The surface this antibody Fv covers is largely helical, formed by one stretch near the start of the target and another near its end, with aromatic and aliphatic side chains set among serines and acidic residues. The target is a DUF3194 domain-containing protein from Methanobacteriaceae.

Target sequence: MKKLKSLNQEELDEISDFLSSTAIDYILSKVSSKELLDIDVNIEISYKTELDVDMSIALDFDEFSSCNNELINQTIDISLSALDSFLDSYRE

Starting design: VH: QVHLQQSGAELMKPGASVKISCKATGYTFPYYPMEWVKQRPGHGLEWLGEINTKRGVTHYNEKFKGKATFTTDTSSNTAYMQLSSLTSEDSAVYYCSRNTYYIPMPYWGQGTSVTVSS VL: DIVMTQATPSIPVTPGESVSISCRSNKSLLDRYGFDSLYWFLQRPGQSPRLLIFRASFRASGVPDRFSGSGSGTAFTLRISRVEAADVGIYFCLQGLEKPYTFGAGTKLELK

In silico complex, binder last:
Amino acid sequence: MKKLKSLNQEELDEISDFLSSTAIDYILSKVSSKELLDIDVNIEISYKTELDVDMSIALDFDEFSSCNNELINQTIDISLSALDSFLDSYRE
Amino acid sequence: QVHLQQSGAELMKPGASVKISCKATGYTFPYYPMEWVKQRPGHGLEWLGEINTKRGVTHYNEKFKGKATFTTDTSSNTAYMQLSSLTSEDSAVYYCSRNTYYIPMPYWGQGTSVTVSS
Amino acid sequence: DIVMTQATPSIPVTPGESVSISCRSNKSLLDRYGFDSLYWFLQRPGQSPRLLIFRASFRASGVPDRFSGSGSGTAFTLRISRVEAADVGIYFCLQGLEKPYTFGAGTKLELK
Repeated sequence: MKKLKSLNQEELDEISDFLSSTAIDYILSKVSSKELLDIDVNIEISYKTELDVDMSIALDFDEFSSCNNELINQTIDISLSALDSFLDSYRE
Repeated sequence: QVHLQQSGAELMKPGASVKISCKATGYTFPYYPMEWVKQRPGHGLEWLGEINTKRGVTHYNEKFKGKATFTTDTSSNTAYMQLSSLTSEDSAVYYCSRNTYYIPMPYWGQGTSVTVSS
Repeated sequence: DIVMTQATPSIPVTPGESVSISCRSNKSLLDRYGFDSLYWFLQRPGQSPRLLIFRASFRASGVPDRFSGSGSGTAFTLRISRVEAADVGIYFCLQGLEKPYTFGAGTKLELK
């Protein structure tokens, strides 16, 4: 894996927007938009010596759907896997 | 709904160049790269390369470097592929496909047939 | 380059049967997050490819649950239970781990 170039705040915001969009897109591919009342994606990014991403997701379902940590964890893992490909255009 | 509309069939002479368009609707065009794929009988599907639509960065399959050139026009949400110095080996169906980073090719255009007369 | 091998070029089937299609890679497709970068497509006669399975085992939107993917690393299987006439076509595997992305040669499913 090649080293990331120096990232400015706009580029960090792009990474955050990508992760949020990817997570929402994946969740909506797995559950009906009728069952799902809200998606809240929180992303904390720090870039010191390495890019460090902390991602958490909260889902609000109607009463019939139980929240499932498996979907949340899977969404986070897929989003982070996709981030590796996204970052290719930011590598030197 | 994601839709990729490709330009129509082309009948070309050897040595000419052709430019294929792929117009995207139903998503934010600069957010996702565009992939290009060649299909010939007996050779299956071959990935030609991709263009990052936002940054303009291209990755070509080395086998097709110099043959294919990718460009985009973000104002019209259209990706282009130009094939140069056409030979009979370039006769094929060419597809565009949108990459979403977690899935490399979830949706495909309808294909553009290029026929190079011998 | 990663080489994708579909050893069986054609499988004749009777509607209602189950069938399995194999795909192998010469390198592990498992990424560091535990997903195999392996994808299955169906191309019906005269049509463009349609995604069936992504990341080895996840069904794409709108794909019936009689399609399932399994395997990991270097060996993968697409299973189709209760084959229908609409399932006729060529099935391709694709690796998306490393560029150039590479496809298997395809396995044609045809009715007897």

The structures here are models, and every effect on binding is computed from them, not measured. Binder residues carry H: for the heavy chain or L: for the light chain, and target residues have no prefix. Numbering runs sequentially along each chain, without an antibody scheme.

## Design 1: H:Y101

The first change is Y to L at position H:101 in CDR-H3, where the tyrosine lies against F18, A82, S85 and F86. The result ranks worse than the starting design, which is retained. With leucine, the model cannot place the binder reliably, suggesting that the broad ring helps seat it across both helical stretches.

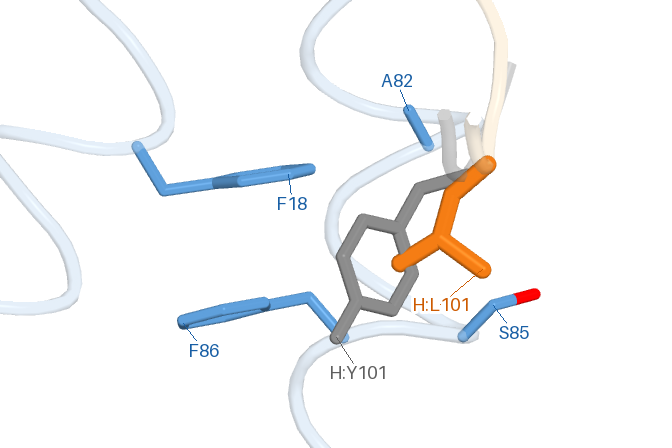
Y to L at position H:101, with the old side chain in gray, the new one in orange, and target residues F18, A82, S85 and F86 in blue. The close-ups each come from a single predicted structure, whose polar contacts are dashed; the text follows the consensus of the predictions, so the two can differ.

## Design 2: H:N52

In CDR-H2, N to V at position H:52 replaces a residue that only grazes S89. The change is predicted to be beneficial and is carried forward. Valine also just grazes S89, but nearby H:V57 now rests against that serine, while H:Y101 loses A82 and H:Y102 loses T22. A beta-branched side chain may help by shaping the loop more than by touching the target.

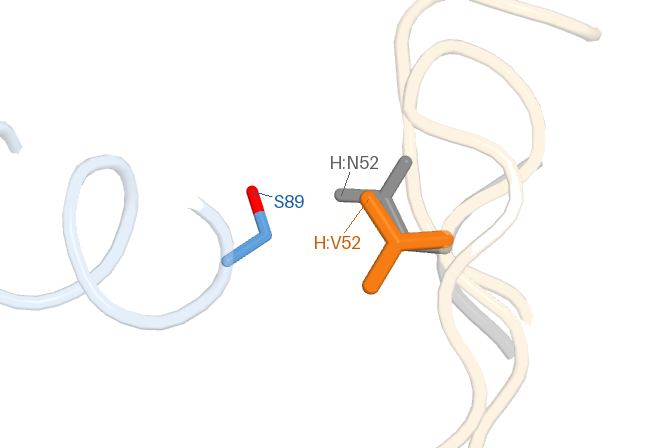
N to V at position H:52, beside target residue S89.

## Design 3: L:D31

D to V at position L:31 alters a CDR-L1 aspartate that hydrogen bonds to S81. This design is a poorer predicted binder than the best design so far, so aspartate stays. Valine makes no lasting contact and H:V57 leaves S89, although L:R59 gains a backbone hydrogen bond with K30. The likely cost is the bond to the S81 hydroxyl, which a nonpolar side chain cannot form.

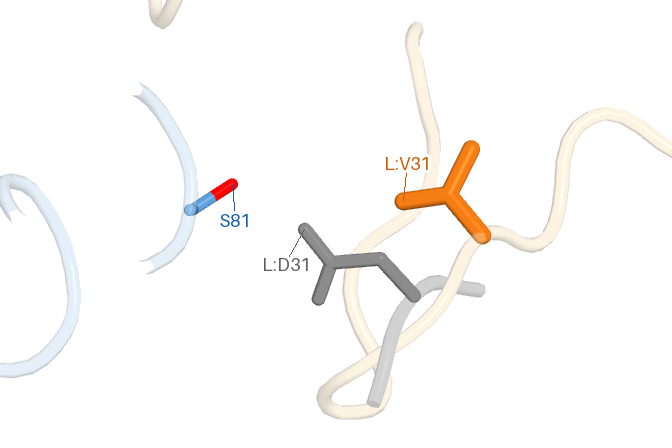
D to V at position L:31, with target residue S81.

## Design 4: H:M34

The change M to I at position H:34 involves a CDR-H1 residue with no persistent target contact. It is predicted to be neutral and is not kept. Isoleucine stays off the target too. Elsewhere, H:V52 settles against S89, and H:Y102 touches T22 and hydrogen bonds to D25, but these gains bring no advantage. Either hydrophobic residue seems to serve here.

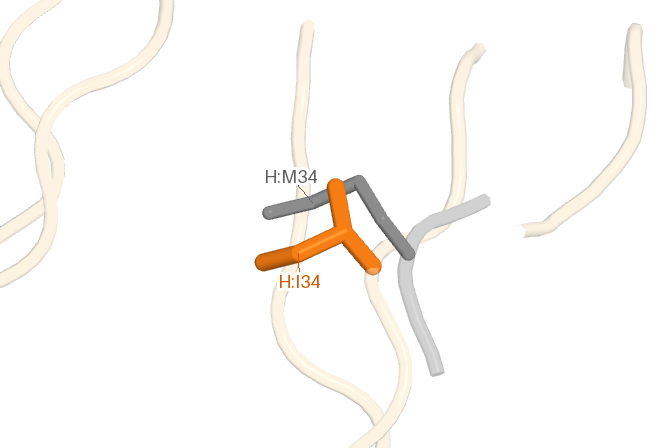
M to I at position H:34, with no target residue near enough to draw.

## Design 5: H:Y102

Y to G at position H:102 replaces a CDR-H3 tyrosine that leans on I78. The design underperforms in silico and is set aside. No dependable bound arrangement emerges, so there are no new contacts to interpret. Glycine removes the ring and frees the backbone, and either effect could unsettle the loop.

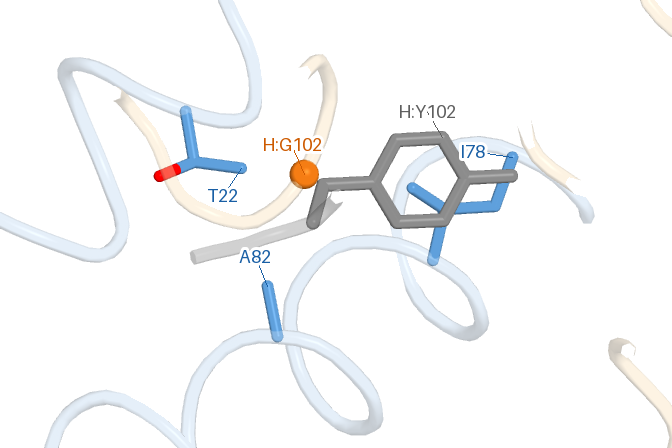
Y to G at position H:102, with target residues T22, I78 and A82.

## Design 6: H:V52

Next comes V to T at position H:52, where valine lightly brushes S89. The design ranks about level with the best design so far, and valine remains. Threonine has no stable contact of its own. H:V57 loses S89 and L:K99 loses its salt bridge to D88, while H:F29 meets F18 and F86 and H:Y32 meets F18. Threonine is polar but branched like valine, which fits the idea that shape matters most here.

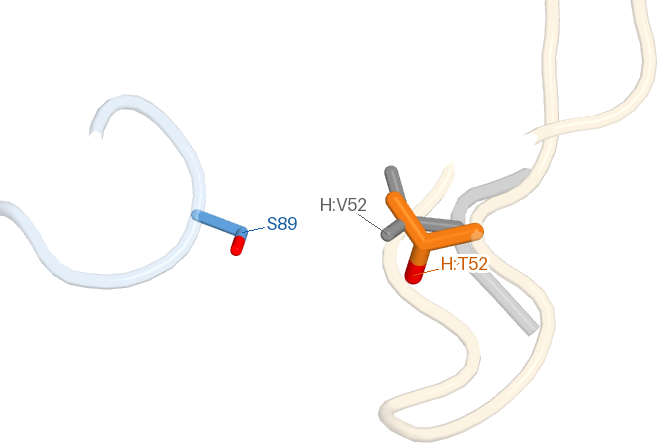
V to T at position H:52, near target residue S89.

## Design 7: L:Y33

In CDR-L1, Y to V at position L:33 changes a residue that rests on L80 and S81. This is expected to hurt, and tyrosine is retained. Valine still touches both residues and adds D77, so the contacts alone do not explain the result. A small branched side chain may cover this helical surface less fully than a flat ring.

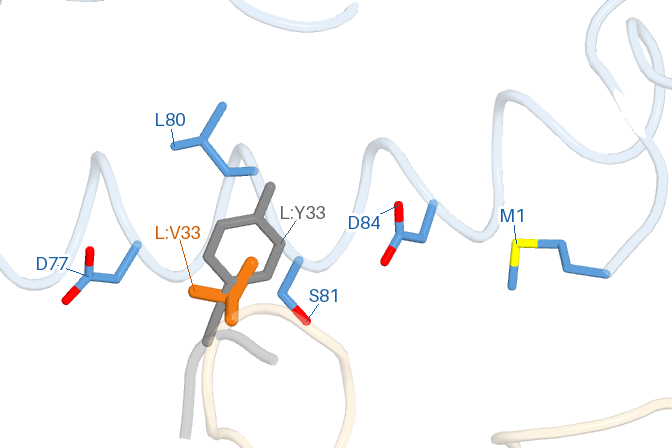
Y to V at position L:33, with target residues including D77, L80, S81 and D84.

## Design 8: L:S37

S to L at position L:37, also in CDR-L1, replaces a serine that makes no sustained contact with the target. The design outperforms the best design so far in silico and takes its place. Leucine only just reaches S81, but L:F35 now presses against that serine and H:Y102 gains a hydrogen bond to D25. The added hydrophobic bulk may brace neighboring aromatic side chains in useful positions.

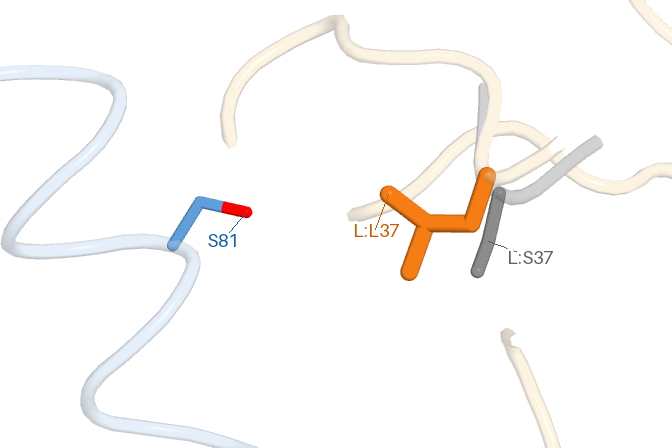
S to L at position L:37, beside target residue S81.

## Design 9: L:R55

The change R to Y at position L:55 swaps out a CDR-L2 arginine that hydrogen bonds to S81. Its predicted effect is neutral, and arginine stays. Tyrosine gives up that bond and lies against I78, while H:V52 gains contact with S89 and L:F54 loses Y26. The new packing plausibly offsets what is lost.

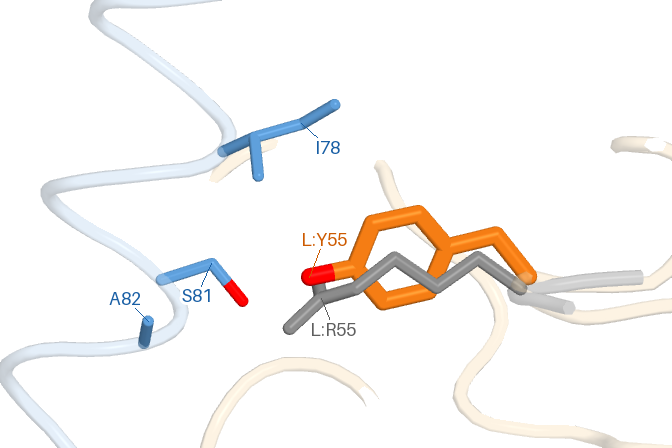
R to Y at position L:55, with target residues I78, S81 and A82.

## Design 10: H:Y32

In CDR-H1, Y to L at position H:32 replaces a tyrosine in marginal contact with S21. This design is a better predicted binder and becomes the best design so far. Leucine nestles against F18 and F86, and H:F29 now contacts both of those rings as well as D17. H:Y101 gives up S85 and F86, and H:R55 stops packing against S89. The smaller, nonpolar leucine probably fits the phenylalanine patch better and lets CDR-H1 close over it.

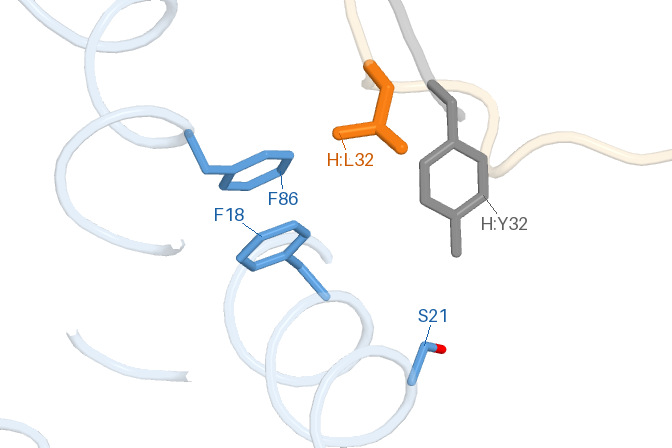
Y to L at position H:32, with target residues F18, S21 and F86.

## Design 11: L:Y33

Y to W at position L:33 enlarges the ring that sits on L80 and S81. The ranking is essentially unchanged, so the change is not adopted. Tryptophan keeps that packing and adds hydrogen bonds to D84 and the L80 backbone, which may offer little over bonds to water. Together with the valine result, this suggests that a broad aromatic face is what counts.

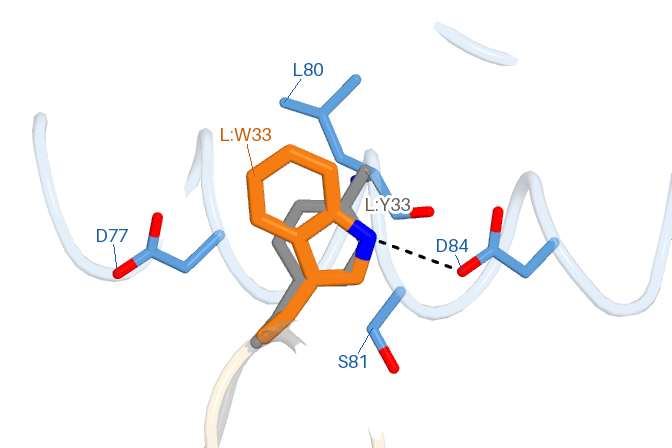
Y to W at position L:33, with target residues D77, L80, S81 and D84.

## Design 12: H:R55

The change here is R to K at position H:55 in CDR-H2. The arginine forms salt bridges with E11 and E14, hydrogen bonds to the S89 backbone, lies along Y90 and sits near the like charge of K5. Lysine is expected neither to help nor to hurt, and it is not carried forward. It keeps only the E14 salt bridge and the Y90 contact, and H:V52 slips off S89. A long, positively charged side chain appears to be enough.

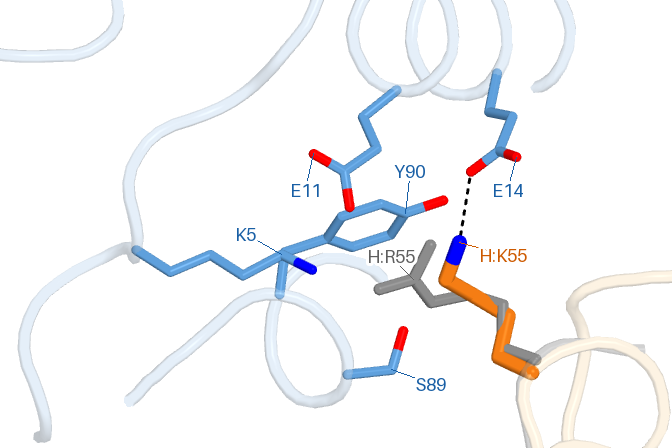
R to K at position H:55, among target residues K5, E11, E14, S89 and Y90.

## Design 13: L:D31

D to K at position L:31 reverses the charge of the residue hydrogen bonded to S81. The change is predicted to be deleterious and is dropped. Lysine loses that bond and merely skims D84 without forming a salt bridge, and H:H59 loses its hydrogen bond to the D88 backbone. Like valine, lysine has no side-chain acceptor for the serine hydroxyl, which may explain both results.

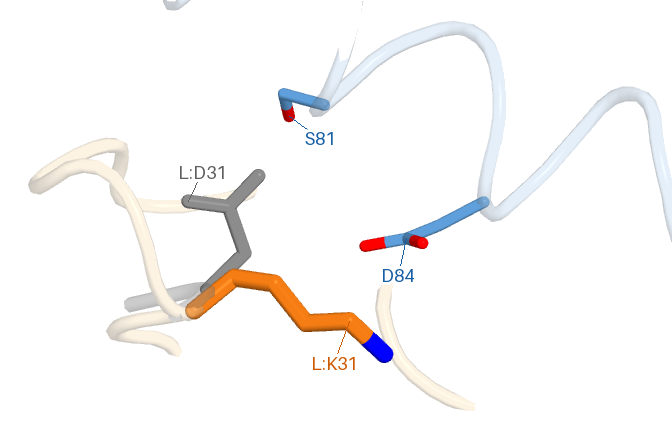
D to K at position L:31, with target residues S81 and D84.

## Design 14: L:D31

D to E at position L:31 lengthens the same partner of S81 by one carbon. The design performs on a par with the best design so far in silico, and aspartate stays. Glutamate preserves the S81 hydrogen bond, though it approaches the like charge of D84, and H:Y102 loses a hydrogen bond to S29. The position seems to need a hydrogen bond acceptor more than an exact length.

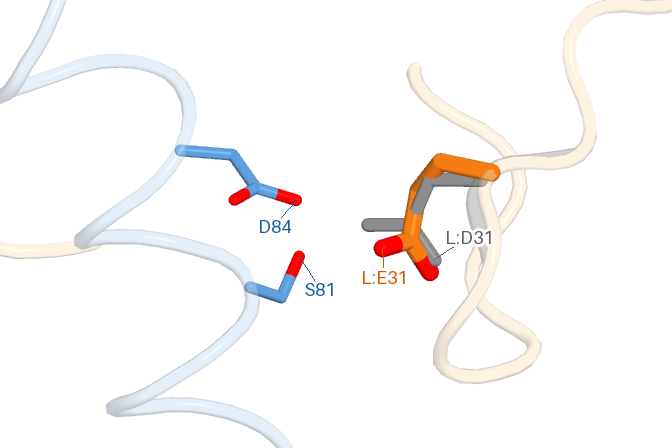
D to E at position L:31, near target residues S81 and D84.

## Design 15: L:F58

In CDR-L2, F to S at position L:58 replaces a ring in glancing contact with Y26 and K30. The result is a comparable predicted binder and is not kept. Serine does not engage the target steadily, and H:Y102 loses its packing against D25. The phenylalanine probably lies at the rim of the interface and contributes little.

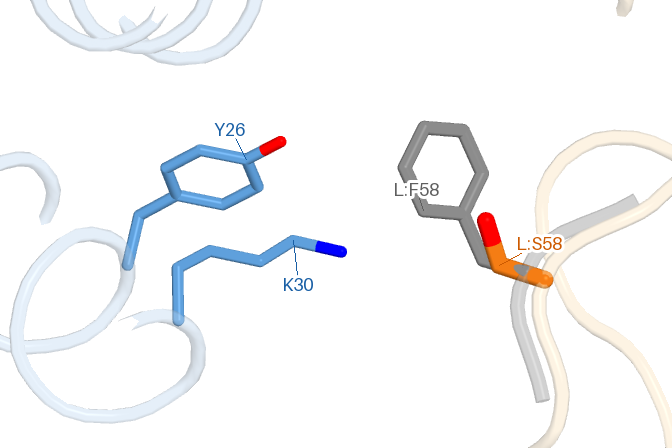
F to S at position L:58, with target residues Y26 and K30.

## Design 16: H:Y31

Y to F at position H:31 removes the hydroxyl from a CDR-H1 ring that rests against E14 and F86. The design ranks about the same, so tyrosine remains. Phenylalanine makes the same contacts, implying that the ring does the work and the hydroxyl is dispensable.

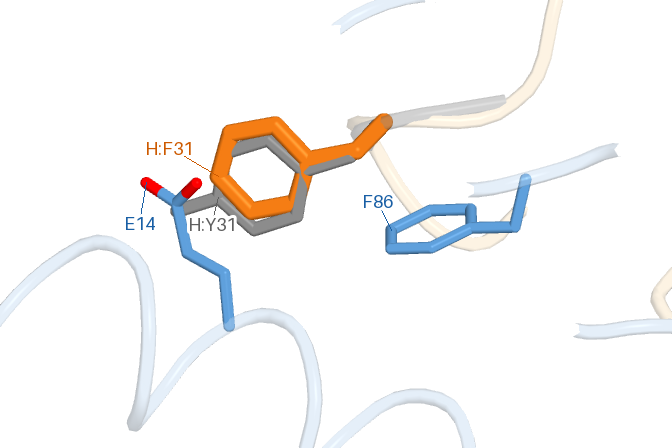
Y to F at position H:31, with target residues E14 and F86.

## The final design

The overall best is design 10, which combines N to V at position H:52, S to L at position L:37 and Y to L at position H:32. It ranks far better than the starting design, and its interface is predicted with confidence.

Final design: VH: QVHLQQSGAELMKPGASVKISCKATGYTFPYLPMEWVKQRPGHGLEWLGEIVTKRGVTHYNEKFKGKATFTTDTSSNTAYMQLSSLTSEDSAVYYCSRNTYYIPMPYWGQGTSVTVSS VL: DIVMTQATPSIPVTPGESVSISCRSNKSLLDRYGFDLLYWFLQRPGQSPRLLIFRASFRASGVPDRFSGSGSGTAFTLRISRVEAADVGIYFCLQGLEKPYTFGAGTKLELK

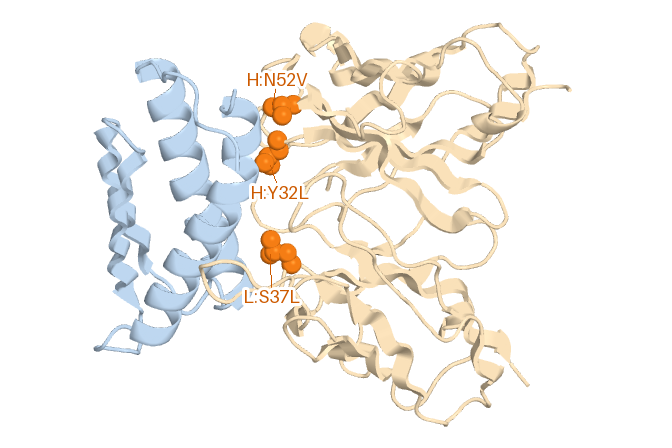
The whole final complex, with the target in pale blue, the binder in pale orange and the side chains that differ from the start as orange spheres.

## What this target wants

The predictions favor hydrophobic cover over F18 and F86, supplied by H:F29, a ring at H:31 and leucine in preference to tyrosine at H:32. They also favor keeping the CDR-H3 tyrosines. In the final model, H:Y101 spans F18, S21, T22 and D25, while H:Y102 lies against Y26 and I78 and hydrogen bonds to D25 and S29.

Around S81, the preferred partners are aspartate or glutamate at L:31 and a large aromatic at L:33, with L:F35 covering D77, I78 and S81. Arginine and tyrosine serve about equally at L:55. The target's acidic residues pair with positive charges: arginine or lysine at H:55 meets E14, and L:R32 and L:K99 meet D84 and D88, although those two positions are not varied. Leucine at L:37 and a beta-branched residue at H:52 are also favored, probably because they position their neighbors.

The models argue against trading the rings at H:101, H:102 and L:33 for smaller nonaromatic residues, and against a nonpolar or positively charged side chain at L:31.